The binder, a nanobody, covers a largely helical surface of a bacterial DUF4364 domain-containing protein. Hydrophobic side chains line this patch, glutamates cluster along one edge, and a loop near the target's C-terminus runs alongside.

Target sequence: MEHDGDNVVLCGANSYEQKFYFNQQFSSLPESIKQELKVMCVLYTEDVGGILTLEYTEDGTLEFKVTAEENDYLFDEIGSVLKIKQYRSEKRELLENMEMYYRVFCLGEELDNGAVDK

Starting binder sequence: EVQLVESGGGLVQPGGSLRLSCAASGFNTSYATLRWVRQAPGKGLEWVATIFTVVDITDYVDSVKGRFTISRDNAKKSLYLQMNSLRAEDTAVYYCAKGSPGTREIDSRGQGTLVTVSS

Predicted complex (target, then binder):
Amino acid sequence: MEHDGDNVVLCGANSYEQKFYFNQQFSSLPESIKQELKVMCVLYTEDVGGILTLEYTEDGTLEFKVTAEENDYLFDEIGSVLKIKQYRSEKRELLENMEMYYRVFCLGEELDNGAVDK
Amino acid sequence: EVQLVESGGGLVQPGGSLRLSCAASGFNTSYATLRWVRQAPGKGLEWVATIFTVVDITDYVDSVKGRFTISRDNAKKSLYLQMNSLRAEDTAVYYCAKGSPGTREIDSRGQGTLVTVSS
């Protein structure tokens, strides 16, 4: 079994089954945020194919995990990497706030008041 | 482009109340860290209150706890500061500010609104 037992899945999309998955551990997130995550994941897999999963590491970093079926010659491996970079830039606010949510709500970190300390 | 416009300041007697508003645009207020900061005459910026809008977690500087309440209305893209039991030391220009986790975005703030508490 290949998996990192410390990672916690937030959500994902599977282009082969045309399904979106959202981890019910986070079901109390506002519906507008869940919808934005859904749109992001679904649009990714419509553009590139394969399966996208967003997972939290132990320290609360949100990682993109991408896989494809071995016989999927339509899956664009280079495009997958470029699209992830695009999303990290374009969806930076969403992704950083999802990391903050996990660190505060799940890992017990203090709320960051640092806007003034500089 | 992020824009923040404060309003609602004015002259008020000690013990009085004011409600400040901040109109926000250029970002999604549903997932943001929003703050009120203030600057008294001749002094530096002081943090007043923070709201993390994903789950509406709030925090306040000790001098305003129990007197001030930060809140937001996502549909109106607005941030508020309800200020009760005002004191002379609350006199300042109040700014709303947007921050991001892991970055320093203090200069994403409005022009400010003046609150004067004077007997």

All structures and outcomes here are model predictions, untested by experiment. Residues are numbered sequentially along each chain, not by an antibody scheme. Each candidate mutates the current lead, initially the starting binder, and the partners that a binder residue touches always belong to the target.

## Candidate 1: Y31H/T50F/V54F

In CDR1, Y31 lies against target I33, E36, E93, L94 and N97, hydrogen-bonding to E36. In CDR2, T50 hydrogen-bonds to N113, and V54 meets I33, M98 and Y101. What Y31H/T50F/V54F does to predicted binding is weaken it greatly. No reliable complex emerges; the two phenylalanines may crowd sites that hold smaller residues.

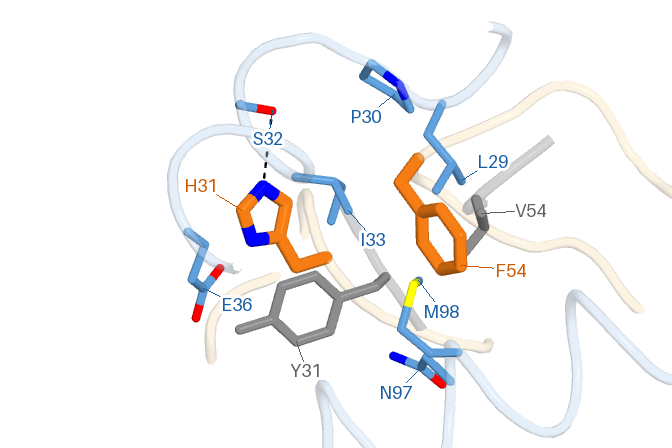
Y31H and V54F are shown near target I33, E36 and M98, with old side chains gray, new ones orange and target residues blue. Here and below, any dashes link polar atoms that lie close in one sampled model; the text follows the consensus of the predictions, so the two can differ.

## Candidate 2: R35S/V54L

R35 in CDR1 hydrogen-bonds to the backbone of target D112 and touches A115, while V54 occupies the hydrophobic patch. In our computational screen, R35S/V54L is predicted to weaken binding sharply. The binder's placement becomes uncertain. Serine probably cannot reach the target loop, and leucine may fit poorly.

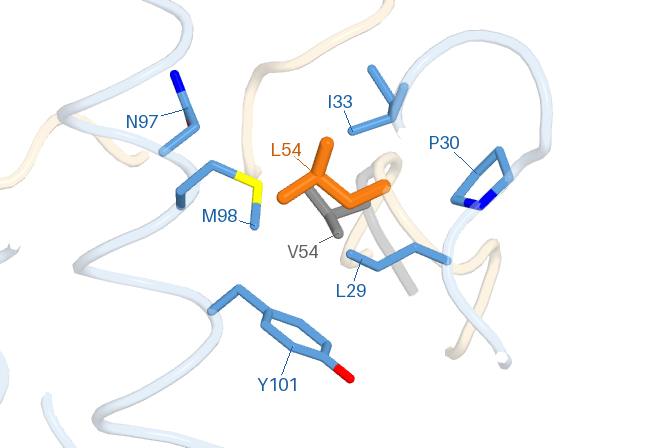
V54L is shown near target I33, M98 and Y101.

## Candidate 3: N28H/Y31W/F52E

N28 in CDR1 grazes target E36, Y31 hydrogen-bonds to it, and F52 in CDR2 rests on N97, M100, Y101 and L111. N28H/Y31W/F52E is flagged for a large predicted affinity loss. There is no dependable structure, but burying a charge among hydrophobic side chains is a plausible cost.

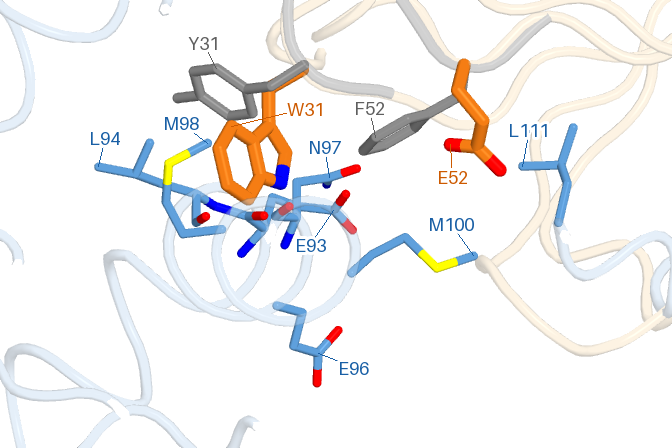
Y31W and F52E are overlaid on the current lead's pose near target L94, N97 and M100.

## Candidate 4: Y31N/F52M/D59T

Y31 and F52 both press aromatic rings against the target's helices, and D59 in CDR2 hydrogen-bonds to N113. The Y31N/F52M/D59T variant's predicted binding falls far below the current lead's. Its contacts cannot be assigned, though losing both rings may remove too much packing.

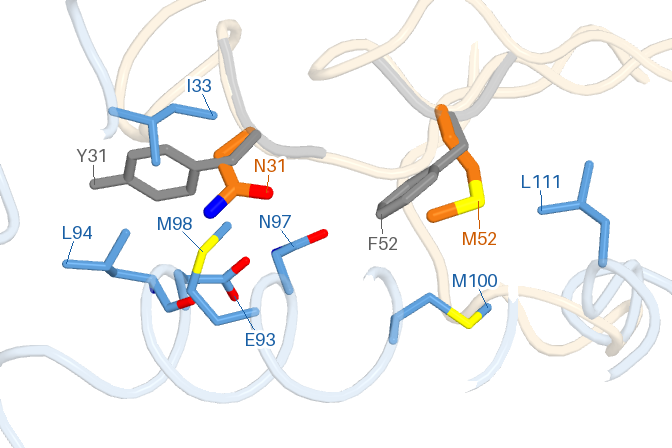
Y31N and F52M are overlaid on the current lead's pose near target I33, N97 and L111.

## Candidate 5: F52L/R104G/D107E

F52 touches target N97, M100, Y101 and L111, whereas R104 and D107 in CDR3 have no steady partners. What F52L/R104G/D107E does to modelled binding is strengthen it, and this becomes the current lead.

L52 keeps all those partners except L111, and G104 skims the target loop. E107 forms a salt bridge with R92, although it also approaches the like-charged E93. Binder T33 gains hydrogen bonds to N97. Glutamate's extra reach and leucine's smaller bulk may both help, but their effects are not separated.

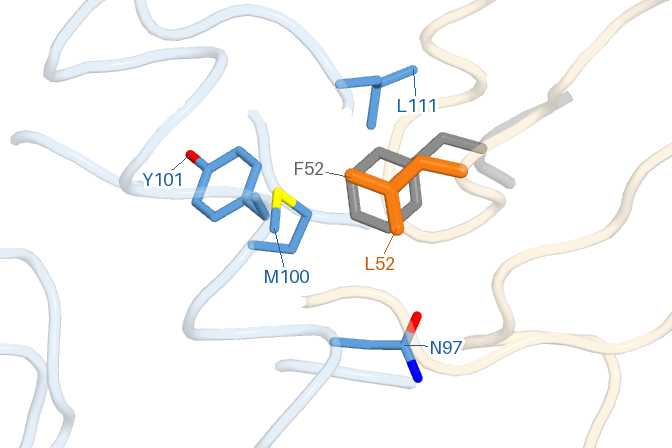
F52L is shown among target N97, M100, Y101 and L111.

## Candidate 6: A32S/G102Y/G104R

These positions make only glancing contacts: A32 in CDR1 with target N97, G102 in CDR3 with M100 and D112, and G104 with the loop. Our computational screen predicts that A32S/G102Y/G104R strengthens binding, so all three mutations carry forward.

Y102 lies along target E96, E99, M100 and R103 and hydrogen-bonds to E99. The restored R104 touches A115, close to the like-charged K118, while S32 remains peripheral. Replacing glycines with side chains that reach the target probably supplies the gain.

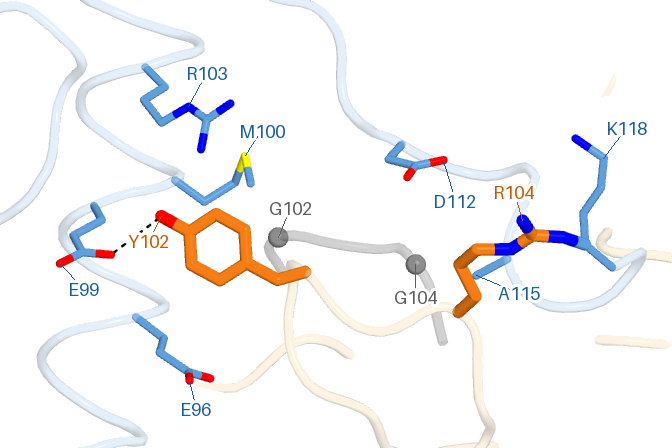
G102Y and G104R are shown near target E99, M100, A115 and K118.

## Candidate 7: Y31E/S32E/R104K

Y31 sits against target E36 and E93, S32 brushes E93 and N97, and R104 touches A115. The flag on Y31E/S32E/R104K is a steep predicted drop in affinity. No convincing bound arrangement is found, perhaps because the new glutamates repel the target's acidic edge.

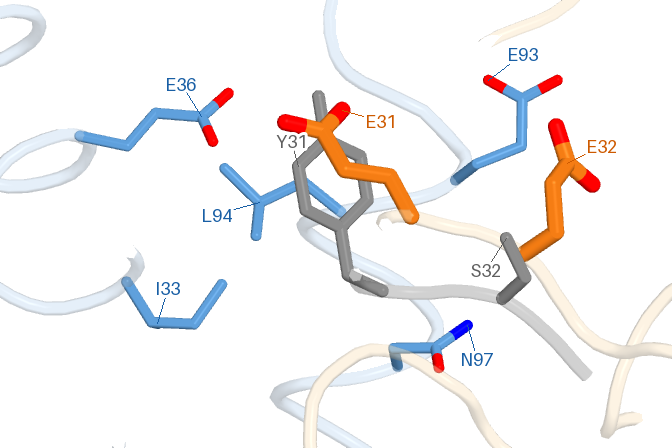
Y31E and S32E are shown near target E36, E93 and N97.

## Candidate 8: N28Y/Y31K/V55Y

N28 skims target E36, Y31 covers I33 and L94, and V55 in CDR2 meets P30 and Y101. The N28Y/Y31K/V55Y variant's computed binding greatly underperforms the current lead's. Its geometry is unresolved. Lysine lacks the flat ring of Y31, and tyrosine may be too bulky at position 55.

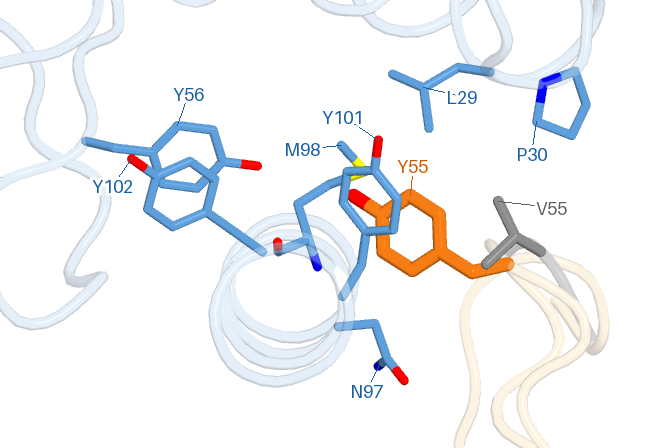
V55Y is overlaid on the current lead's pose near target L29, P30 and Y101.

## Candidate 9: N28R/V55F/E105V

V55 rests on target P30 and Y101, while N28 only grazes E36, as CDR3's E105 does A115. What N28R/V55F/E105V is expected to do to binding is weaken it severely. No trustworthy complex results. A ring at position 55 is again suspect, although position 28 changes both times too.

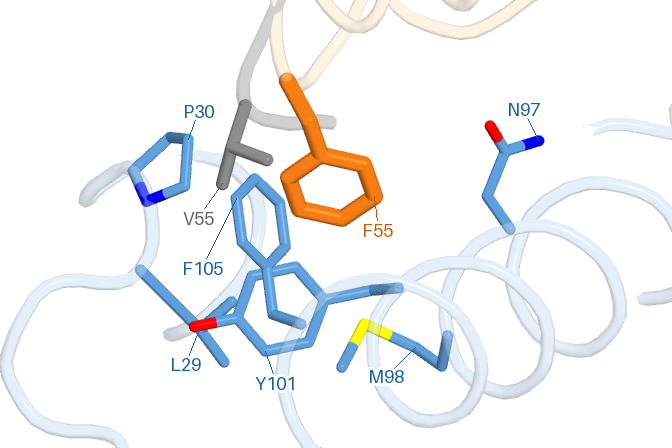
V55F is shown near target P30, Y101 and F105.

## Candidate 10: Y31H/V55M/I57L

Y31 contacts target I33, E36, E93 and L94, V55 meets P30 and Y101, and I57 in CDR2 touches V104. In our computational screen, Y31H/V55M/I57L is predicted to leave binding about unchanged, and the current lead stays.

H31 preserves most of tyrosine's packing and hydrogen-bonds to E36, suggesting that histidine alone does not explain candidate 1. M55 reaches S28, L29, Y101 and F105, and L57 adds Y101 and F105. Binder D59 loses its hydrogen bond to N113, so gains and losses may cancel.

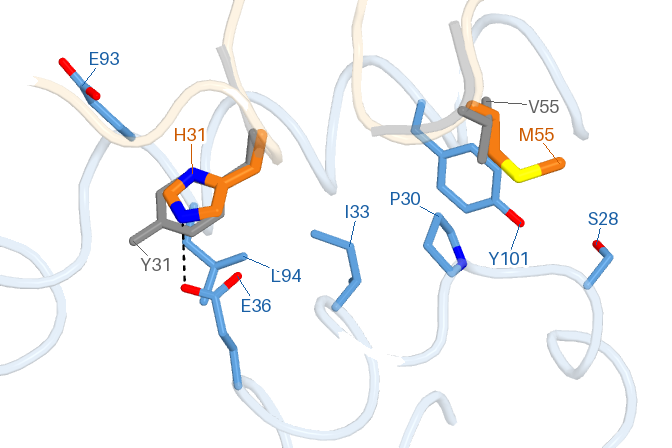
Y31H and V55M are shown near target S28, E36, L94 and Y101.

## Candidate 11: T33H/I57V/Y102K

T33 in CDR1 hydrogen-bonds to target N97, I57 touches V104, and Y102 spans the helix from E96 to R103. T33H/I57V/Y102K is flagged for a predicted affinity loss.

H33 trades the N97 bonds for contacts with M100 and the L111 backbone, V57 moves to F105 and L111, and K102 retains only E96. Placing a positive charge near glutamates apparently does not repay the lost bonds and packing.

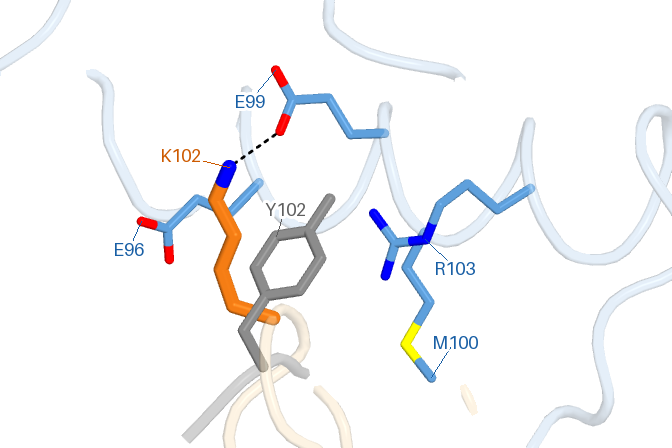
Y102K is shown beside target E96, E99, M100 and R103.

## Candidate 12: Y31N/L52V/Y102F

Y31 covers target I33 and L94, L52 contacts N97, M100 and Y101, and Y102 hydrogen-bonds to E99. The Y31N/L52V/Y102F variant's modelled binding trails the current lead's by a wide margin. It cannot be placed reliably; shrinking three contacting side chains may leave the interface underfilled.

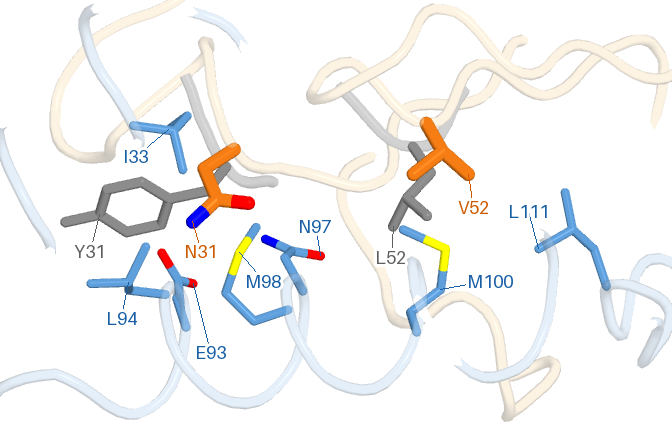
Y31N and L52V are shown near target I33, L94, N97 and M100.

## Candidate 13: S32A/Y102I

S32 lightly touches target E93 and N97, and Y102 contacts E96, E99, M100 and R103. What S32A/Y102I does to predicted binding is strengthen it, making this the current lead.

A32 grazes N97, and I102 touches just E96 and E99, so local contacts do not explain the gain. Rearrangement at the target loop may contribute: binder R35 and framework W47 gain hydrogen bonds to the A115 backbone and D112, respectively, while W47 and D59 release N113.

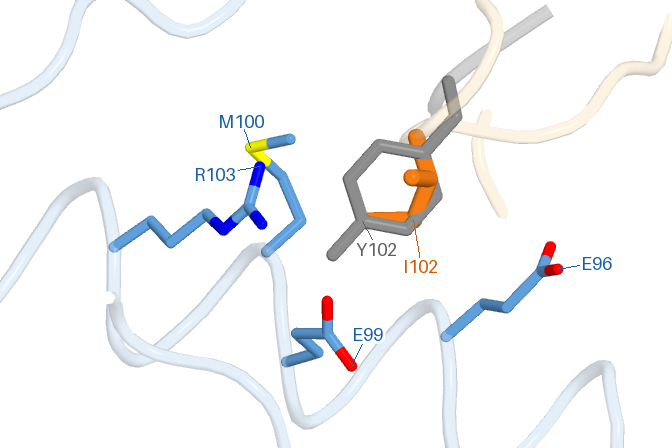
Y102I is shown beside target E96, E99, M100 and R103.

## Candidate 14: R35Y/E107D

R35 forms a salt bridge with target D112 and hydrogen-bonds to the A115 backbone, while E107 pairs with R92. Our computational screen predicts that R35Y/E107D weakens binding. Y35 merely brushes N113, and the shorter D107 loses R92 while staying near the like-charged E93. Losing both salt bridges is the likely cause.

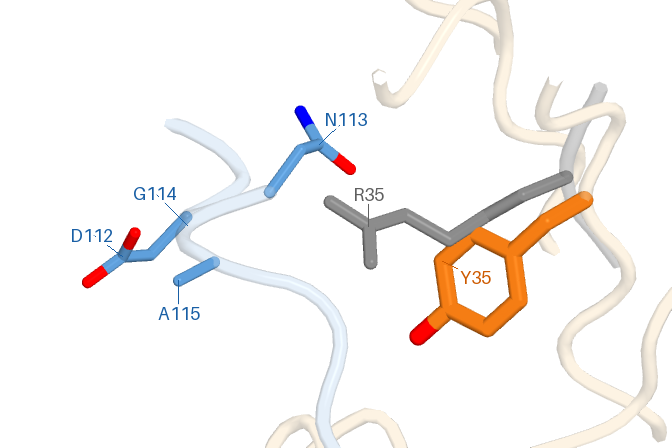
R35Y is shown near target D112, N113, G114 and A115.

## Candidate 15: S100N/P101L/R104S

In CDR3, S100 hydrogen-bonds to target E96, and P101 nestles against E96, N97 and M100. R104 now bonds to the L111 backbone and touches D112 and N113. The flag on S100N/P101L/R104S is a large computed affinity loss. No clear binding mode remains, possibly because proline shapes CDR3 and serine lacks arginine's reach.

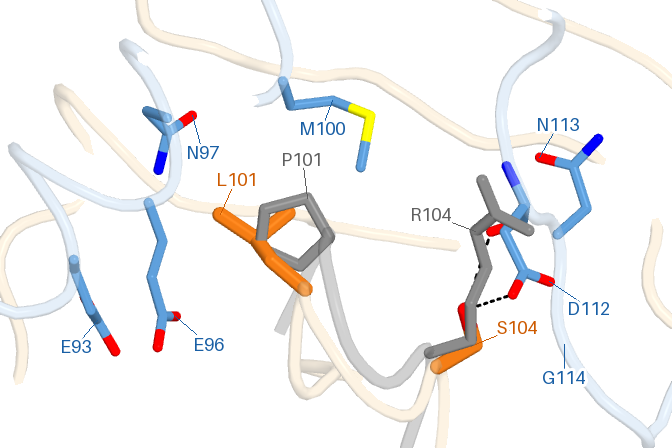
R104S and P101L are shown near target E96, M100, D112 and N113.

## Candidate 16: L52Y/P101I/I102K

L52 contacts target N97, M100, Y101 and L111, P101 shares N97 and M100, and I102 touches E96 and E99. The L52Y/P101I/I102K variant's predicted binding is far poorer than the current lead's.

The binder shifts. Y52 leaves N97 and Y101 and hydrogen-bonds to N113, I101 keeps proline's partners, and K102 makes only faint contact. Binder T33 loses its bonds to N97, and R35 its salt bridge with D112. Added bulk may push the binder out of register.

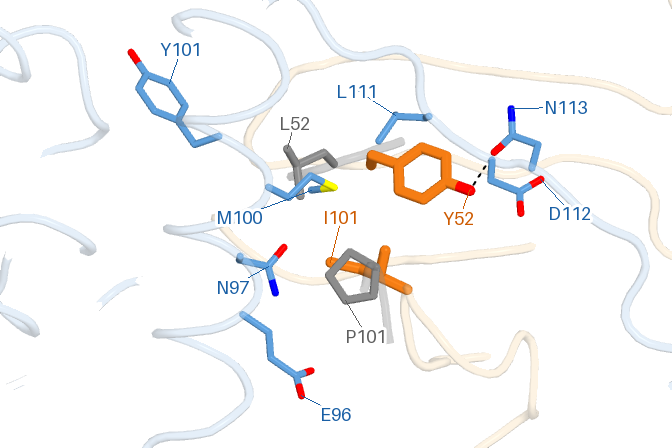
L52Y and P101I are shown near target N97, M100, L111 and N113.

## Candidate 17: Y31I/L52F/V54L

Y31 hydrogen-bonds to target E36 and makes a backbone hydrogen bond with N97, while L52 and V54 both lean on N97 and Y101. What Y31I/L52F/V54L does to computed binding is weaken it greatly. No dependable structure emerges. Isoleucine's side chain cannot bond to E36, and the larger CDR2 residues may crowd each other.

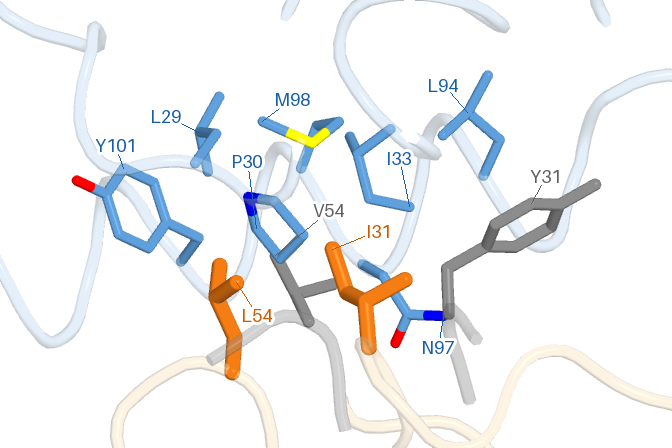
Y31I and V54L are shown near target I33, L94, M98 and Y101.

## What this target favors

The best design overall is candidate 13: EVQLVESGGGLVQPGGSLRLSCAASGFNTSYATLRWVRQAPGKGLEWVATILTVVDITDYVDSVKGRFTISRDNAKKSLYLQMNSLRAEDTAVYYCAKGSPITREIESRGQGTLVTVSS

It differs from the start by F52L/G102I/D107E and is predicted to bind far better, with a confidently modelled interface.

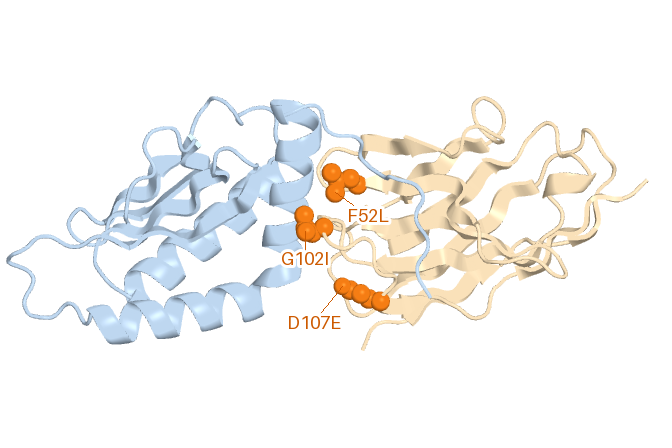
The final complex is shown with the target pale blue, the binder pale orange and side chains that differ from the start as orange spheres.

The predictions favor a close fit around target N97, M100 and Y101, supplied by the binder's compact, hydrophobic L52, V54 and P101, with T33 hydrogen-bonding to N97. Binder position 31 suits a ring that can also bond to target E36: tyrosine, or histidine in one combination. Position 102 suits an uncharged side chain lying along the helix, with isoleucine in the best design.

Around this core, the predictions favor long, charged side chains. Binder R35, K98 and E107 pair with target D112, E93 and R92, respectively, while binder W47 and R104 help hold the target loop.

They disfavor binders with acidic residues at 31, 32 or 52, larger residues at 54, aromatic rings at 55, lysine at 102, or replacements for R35 or P101. Each of these appears only alongside other mutations, so they are cautions rather than isolated effects.